# Minibinder edits against a nucleotidyltransferase family protein

The target is a nucleotidyltransferase family protein from an Actinomycetota bacterium.

Target sequence: MSRLSDQLLAIHAGLHNTAIPHAFGGAIALGYCTQEPRGTQDLDLNILLPSTGADKALAALPRSVEITERNRTQIANEGQTRCWWATTPIDLFFNTTDFHSTLLSEVRQVRFLGEDIPVLGCTQLAVFKVFFDRTKDWADLETMHAAQTVDLYRLRAVVSDALGADDPRLRRLDRLARTGRAY

Starting binder: MTYKEALKVVREYIDEEFAVMFYFFQHDGSWEFIIEINDEEYVATVYPDKSLELEDYEGNYIFFK

This is the structural model for those sequences.
Amino acid sequence: MSRLSDQLLAIHAGLHNTAIPHAFGGAIALGYCTQEPRGTQDLDLNILLPSTGADKALAALPRSVEITERNRTQIANEGQTRCWWATTPIDLFFNTTDFHSTLLSEVRQVRFLGEDIPVLGCTQLAVFKVFFDRTKDWADLETMHAAQTVDLYRLRAVVSDALGADDPRLRRLDRLARTGRAY
Amino acid sequence: MTYKEALKVVREYIDEEFAVMFYFFQHDGSWEFIIEINDEEYVATVYPDKSLELEDYEGNYIFFK
Repeated sequence: MSRLSDQLLAIHAGLHNTAIPHAFGGAIALGYCTQEPRGTQDLDLNILLPSTGADKALAALPRSVEITERNRTQIANEGQTRCWWATTPIDLFFNTTDFHSTLLSEVRQVRFLGEDIPVLGCTQLAVFKVFFDRTKDWADLETMHAAQTVDLYRLRAVVSDALGADDPRLRRLDRLARTGRAY
Repeated sequence: MTYKEALKVVREYIDEEFAVMFYFFQHDGSWEFIIEINDEEYVATVYPDKSLELEDYEGNYIFFK
């Protein structure tokens, strides 16, 4: 059966060969933003198109990726869905906000098993982690900050613009910048 | 089989210094490690019976132990 690395590369090839702009996120992108190995059982994939581009993007995925009507409805309504290649979950994210429109300019091409694949830029990944605001996301932000891969000034500006100057996550981000710790 | 147990198997059979880049737990209970040795990428698969399979980045078989 295909292993996760083979599934990743097949998904990339399908989207690349049909010129669908995309970038891997989650643990894959994080691995190029820290000095620690990263583990995962799933794939996070940003399709850098609005939800109205879903049909073209979904058609470009390998045939083994199962797409249901519920998936299409979730994309239409929420700009994201979880689909499956056998037992591998694949989280698809479409452009739904002004922030998403900036992702393409920050996409990094990285070497993965001899291929160049697109991943989210480290600062862009960090923006998502601040938005999610989970304990694990702030742990990842600490690790990224320690690796000096995030532009904290730009991160703060994006977060302030999106969430407002009084959001508690801004104070948490300022603490991270000053001390290396987010709590 | 835990990550630490699986990584121990990799270290037992691969004498060269390597860096772990990624690790994936598979639905069949195996662990897939993407490792780097002397700037080259390899895939080390550890199976539940503690056997190890090593491939280069092109998928060419190197050994199974």

All structures and effects on binding described here come from a prediction model, with no laboratory measurement behind them.

## Strand 1 and its surroundings

The first candidate, F22V with Y23W, F25L and E32D, is computed to be strongly unfavorable, so the starting design remains the baseline. On binder strand 1, Phe22 lies against target Ile28, Gly31, Tyr32, Arg38 and Phe112, a patch that valine hardly reaches. On strand 2, Asp32 loses the glutamate's salt bridge to target Arg3 and hydrogen bonds to Ser5. Binder positions 23 and 25 keep their partners. An underfilled patch is a plausible cause, though no edit is isolated.

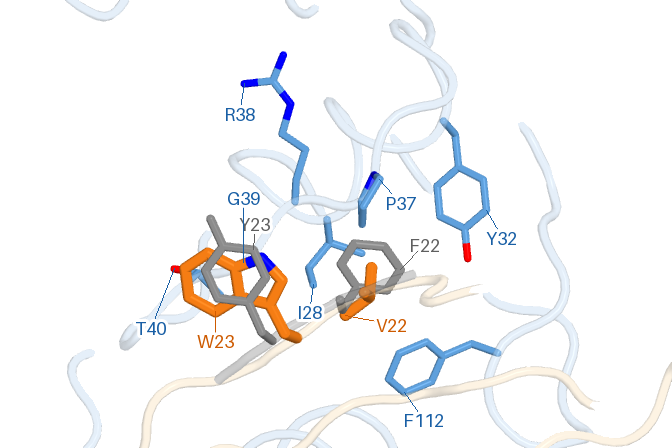
Y23W and F22V near target Ile28, Pro37, Arg38 and Phe112, with old side chains gray, new ones orange and target residues blue. Dashes in these pictures mark polar contacts in a single prediction; the text follows the consensus of the predictions, so the two can differ.

With F25M and Y57S, the design is more likely to bind, by the model, and becomes the baseline. Binder Met25 keeps the contact with target Gln41 and adds a hydrogen bond to it through the binder backbone. In a binder loop, Ser57 still meets target Leu113 but no longer Gly114. Flexible methionine may suit its polar neighbor better, although either edit could be responsible.

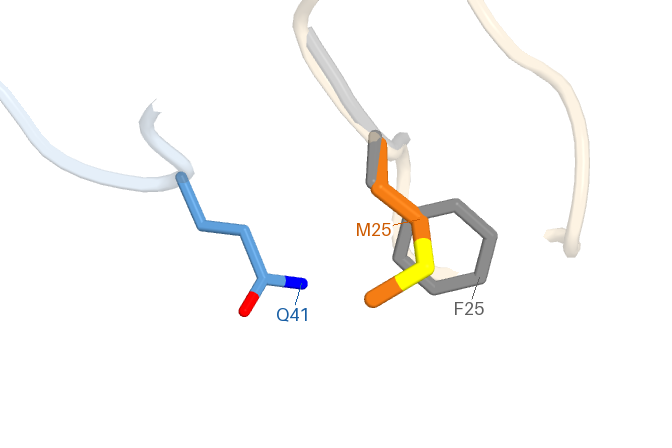
F25M beside target Gln41.

Pairing F22W with E32S makes binding much less likely, by the model, and neither edit is kept. The binder cannot be placed reliably, so its new contacts are unknown. Serine removes a negative charge beside target Arg3, while tryptophan adds bulk near Ile28, and this candidate cannot separate the two effects.

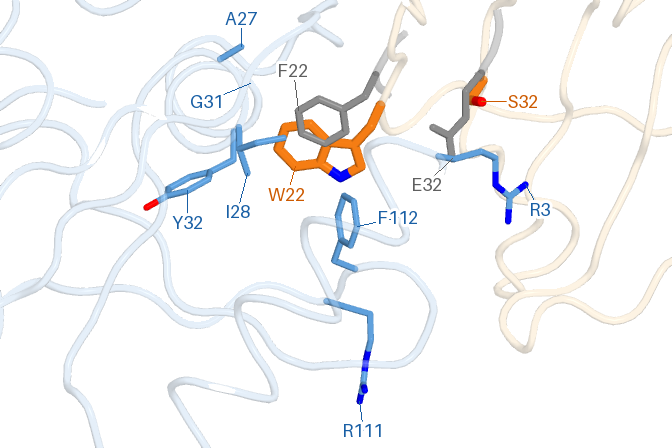
F22W and E32S with target Arg3, Ile28, Tyr32 and Phe112.

F22W with E41Q is computed to be favorable, and both edits carry forward. Binder Trp22 rests against target Ile28, Val110 and Phe112 and hydrogen-bonds to the Ile28 backbone, which a phenylalanine ring cannot do. On strand 3, binder Gln41 keeps the hydrogen bond to the target's Leu113 backbone and adds one at Arg111. Since tryptophan is accepted here, E32S becomes the likelier cause of the preceding loss.

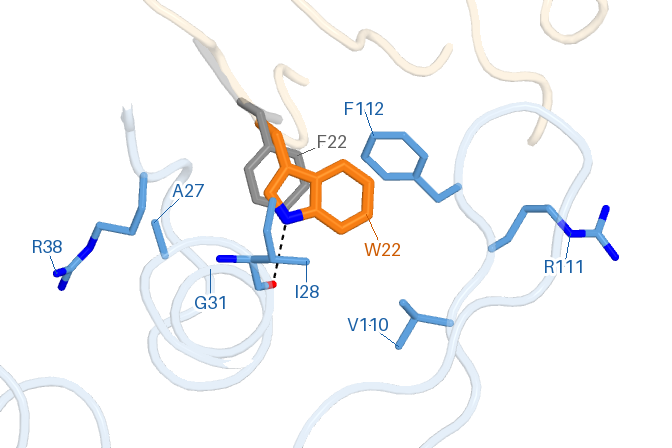
F22W among target Ile28, Val110, Arg111 and Phe112.

## The sheet facing target Pro37 and Phe112

I34L and T45G together are computed to be highly unfavorable and are dropped. On strand 2, binder Leu34 meets target Phe112 and Leu113 just as isoleucine does, and position 45 on strand 3 only grazes target Arg3 either way. Binder Glu32, however, loses its salt bridge to that arginine. Threonine and isoleucine both favor strands, so replacing them may loosen the sheet.

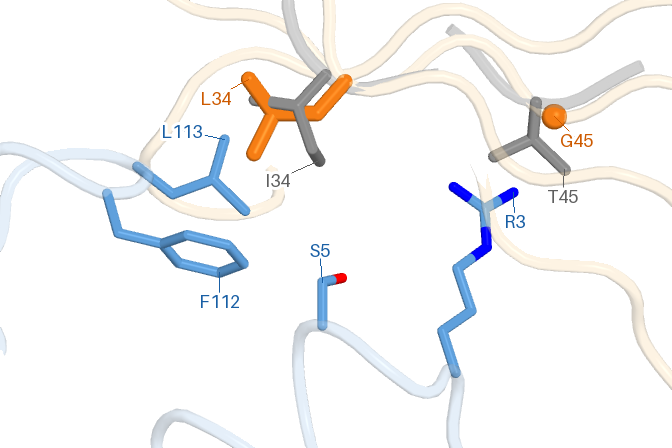
I34L and T45G near target Arg3, Ser5, Phe112 and Leu113.

A candidate carrying Y3K and Y23H is far less likely to bind, by the model, and the baseline stands. Binder Tyr23 lies along target Pro37, Arg38 and Gly39. Histidine gives up Pro37, and its backbone pairs with target Arg38 instead of Thr40. In the binder helix, Lys3 also loses a faint contact with Pro37, so uncovering this nonpolar ring may explain the loss.

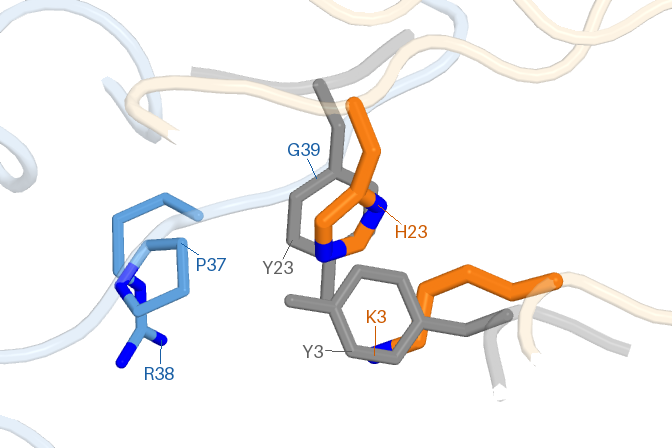
Y23H and Y3K with target Pro37, Arg38 and Gly39.

The computed effect of W22L with T45S is roughly neutral, and the pair is not adopted. Binder Leu22 gives up the hydrogen bond to target Ile28 but nestles against Ile28, Tyr32, Arg38 and Phe112. Binder Ser45, like threonine, only brushes target Arg3. Position 22 therefore seems to need hydrophobic reach more than an aromatic ring.

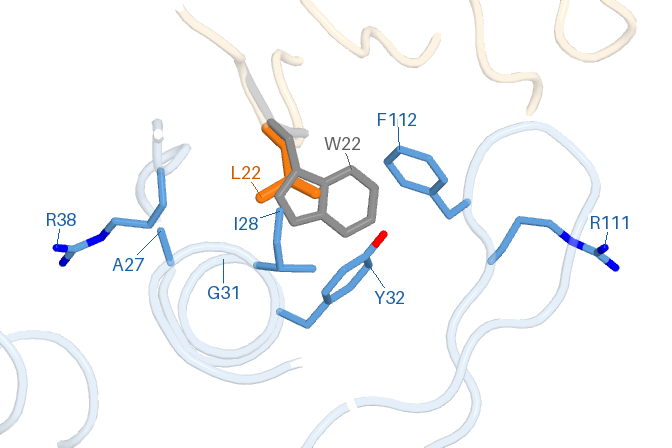
W22L among target Ile28, Tyr32, Arg38 and Phe112.

## The target's N-terminus and the strand 1 edge

Combining Y3N, E32F, E55W and S57Q is computed to be very unfavorable, leaving the baseline in place. Binder Glu32 and Glu55, the latter on strand 4, both form salt bridges with target Arg3. Their aromatic replacements cannot, and Phe32 also loses the hydrogen bonds to target Ser5. Binder Asn3 has no stable partner, while Gln57 still meets target Leu113. Lost charge pairing is the most natural inference.

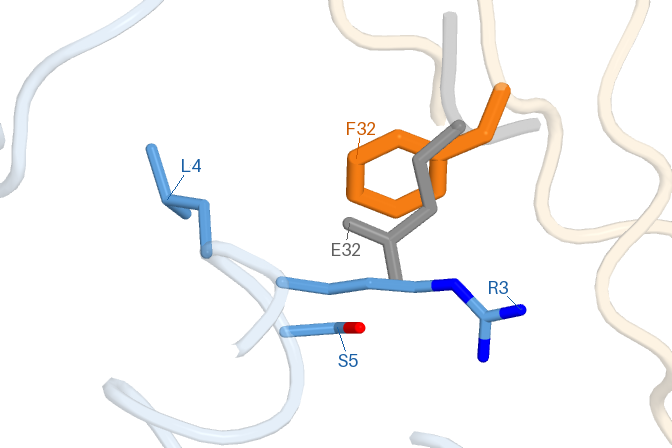
E32F beside target Arg3, Leu4 and Ser5.

M21D with Y23I leaves the design about as likely to bind, by the model, and is not kept. Binder Ile23 covers target Pro37, Arg38 and Gly39 and pairs its backbone with Thr40, just as tyrosine does. Binder position 21 stays at the fringe of target Pro37. This supports the idea that covering the proline matters more than having a ring at position 23.

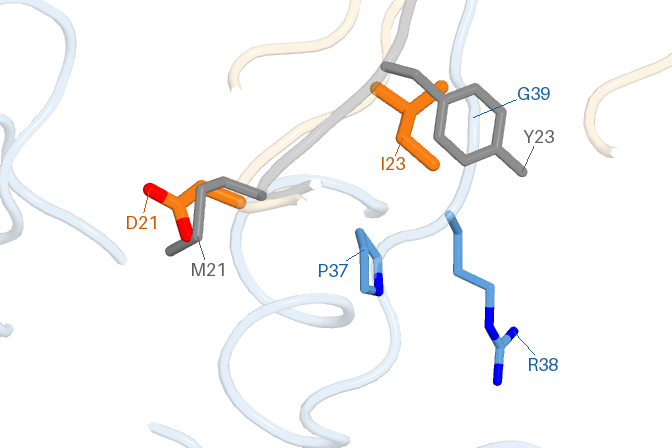
Y23I and M21D along target Pro37, Arg38 and Gly39.

After F24Y and V43I, binding is much less likely, by the model, and both edits are discarded. Binder Phe24 sits among target Leu4, Ser5, Ile28, Thr40 and Phe112. Tyrosine gains hydrogen bonds to Ser5 but loses Ile28 and Phe112, suggesting that its hydroxyl draws the ring out of a hydrophobic pocket. On strand 3, binder Ile43 keeps valine's contacts with target Arg3 and Leu113, though it may still contribute.

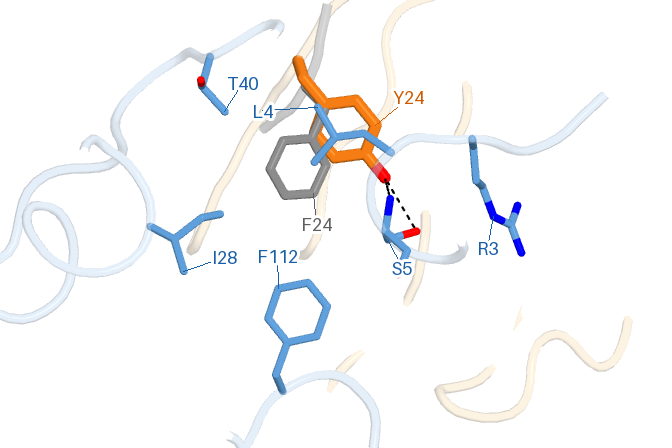
F24Y among target Leu4, Ser5, Ile28, Thr40 and Phe112.

V20I plus E32D is computed to make little difference, so the baseline is unchanged. Binder Ile20 touches target Pro37 as valine does. The shorter Asp32 loses the salt bridge to target Arg3 and the hydrogen bonds to Ser5, so the contacts do not explain this tolerance. A negative charge near the arginine may be enough.

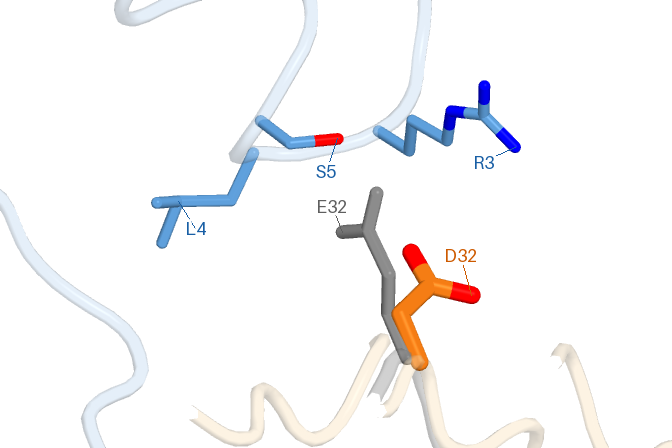
E32D near target Arg3, Leu4 and Ser5.

The set W22Y, F24W, E32Q and E55D is computed to be strongly unfavorable and is set aside. Binder Tyr22 retains the hydrogen bond to target Ile28, and Asp55 the salt bridge to target Arg3. Binder Trp24, however, loses target Ile28 and Phe112, as tyrosine does there, while neutral Gln32 loses its salt bridge and hydrogen bonds. An oversized ring and a missing charge are both plausible causes.

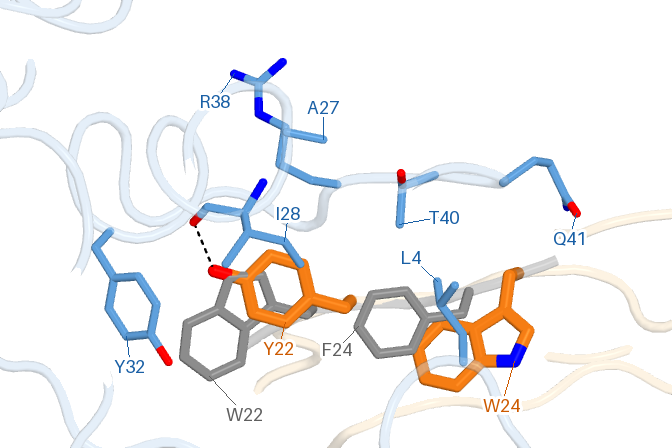
W22Y and F24W with target Leu4, Ile28, Tyr32, Arg38 and Thr40.

E32R and E55K give a design that is far less likely to bind, by the model, and the baseline holds. No dependable arrangement of the complex emerges. Both acidic partners of target Arg3 become positive, which presumably turns attraction into repulsion.

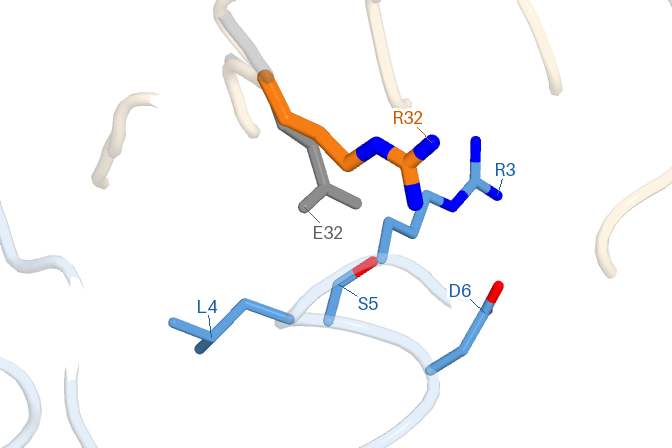
E32R, overlaid on the baseline's pose, near target Arg3, Leu4, Ser5 and Asp6.

## Strand 1 and the adjoining loop

The candidate with M21L, W22L, Q26E and H27S is computed to be favorable and becomes the baseline. Binder Glu26 stays against target Arg3 and now also meets Leu4, hydrogen-bonding to its backbone. In the loop, binder Ser27 keeps histidine's contact with target Thr87 and adds a hydrogen bond. Binder Leu22 again fills the patch at target Ile28, and Leu21 remains peripheral. Since W22L appears in an earlier neutral pair, the new polar contacts and extra negative charge may explain the gain, but no edit is isolated.

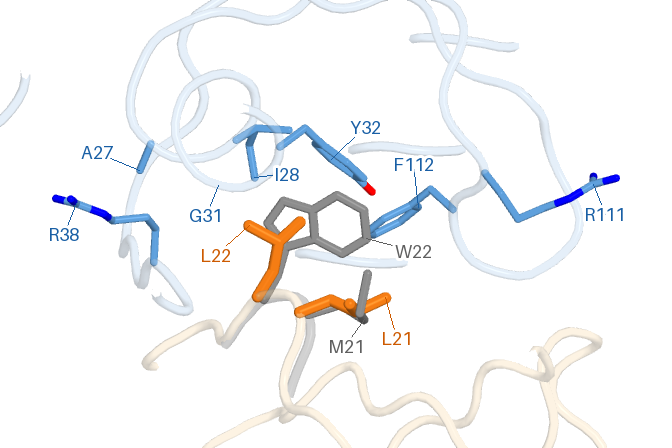
W22L and M21L near target Ile28, Tyr32, Arg38 and Phe112.

F24D with Q41E makes the design much less likely to bind, by the model, and is not carried forward. The prediction gives no trustworthy placement. Binder Glu41 is compatible with the starting complex, so suspicion falls on Asp24, which would bury a charge among target Leu4, Ile28 and Phe112.

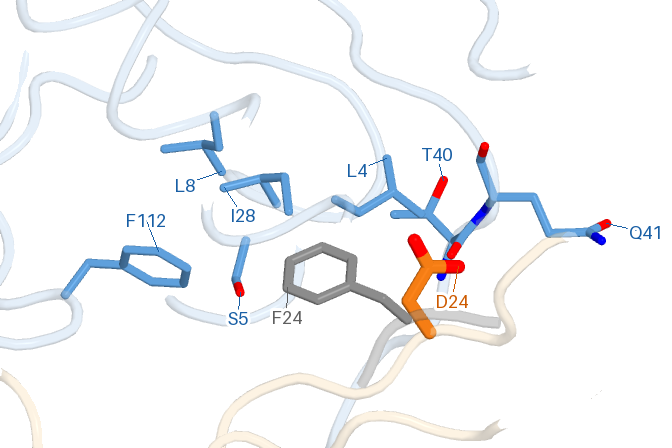
F24D, overlaid on the baseline's pose, among target Leu4, Leu8, Ile28 and Phe112.

## The whole interface

The best design carries M21L, F22L, F25M, Q26E, H27S, E41Q and Y57S, and by the model it is far more likely to bind than the start.

Final binder: MTYKEALKVVREYIDEEFAVLLYFMESDGSWEFIIEINDEQYVATVYPDKSLELEDSEGNYIFFK

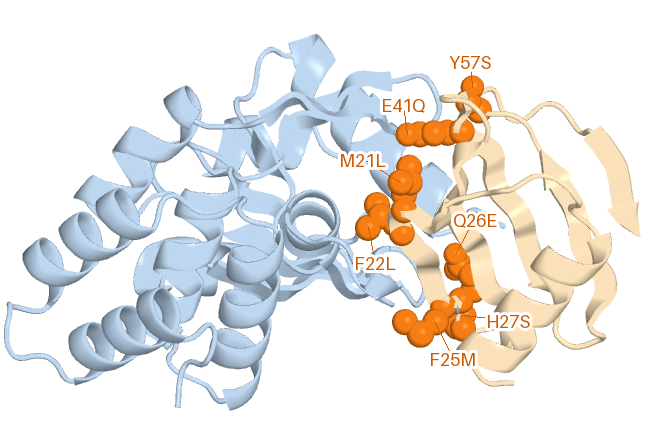
The final complex, with the target pale blue, the binder pale orange and side chains that differ from the start as orange spheres.

The predictions favor a binder whose first strand pairs its backbone with target Arg38 and Thr40 and presents hydrophobic side chains to Ile28 and Phe112. Binder position 24 does best as phenylalanine, with every larger or charged replacement occurring in a much poorer candidate. Position 22 accepts leucine, phenylalanine or tryptophan, while valine appears too small. Position 23 can be tyrosine or isoleucine, both of which cover target Pro37.

Around this core, the predictions favor acidic binder residues at 32 and 55, facing target Arg3. Binder Met25, Glu26, Ser27 and Gln41 add hydrogen bonds, although each arrives with other edits. The changes to avoid, as far as grouped edits can show, are neutralizing or reversing the acidic pair, placing histidine at 23, and combining leucine at 34 with glycine at 45 in the supporting sheet.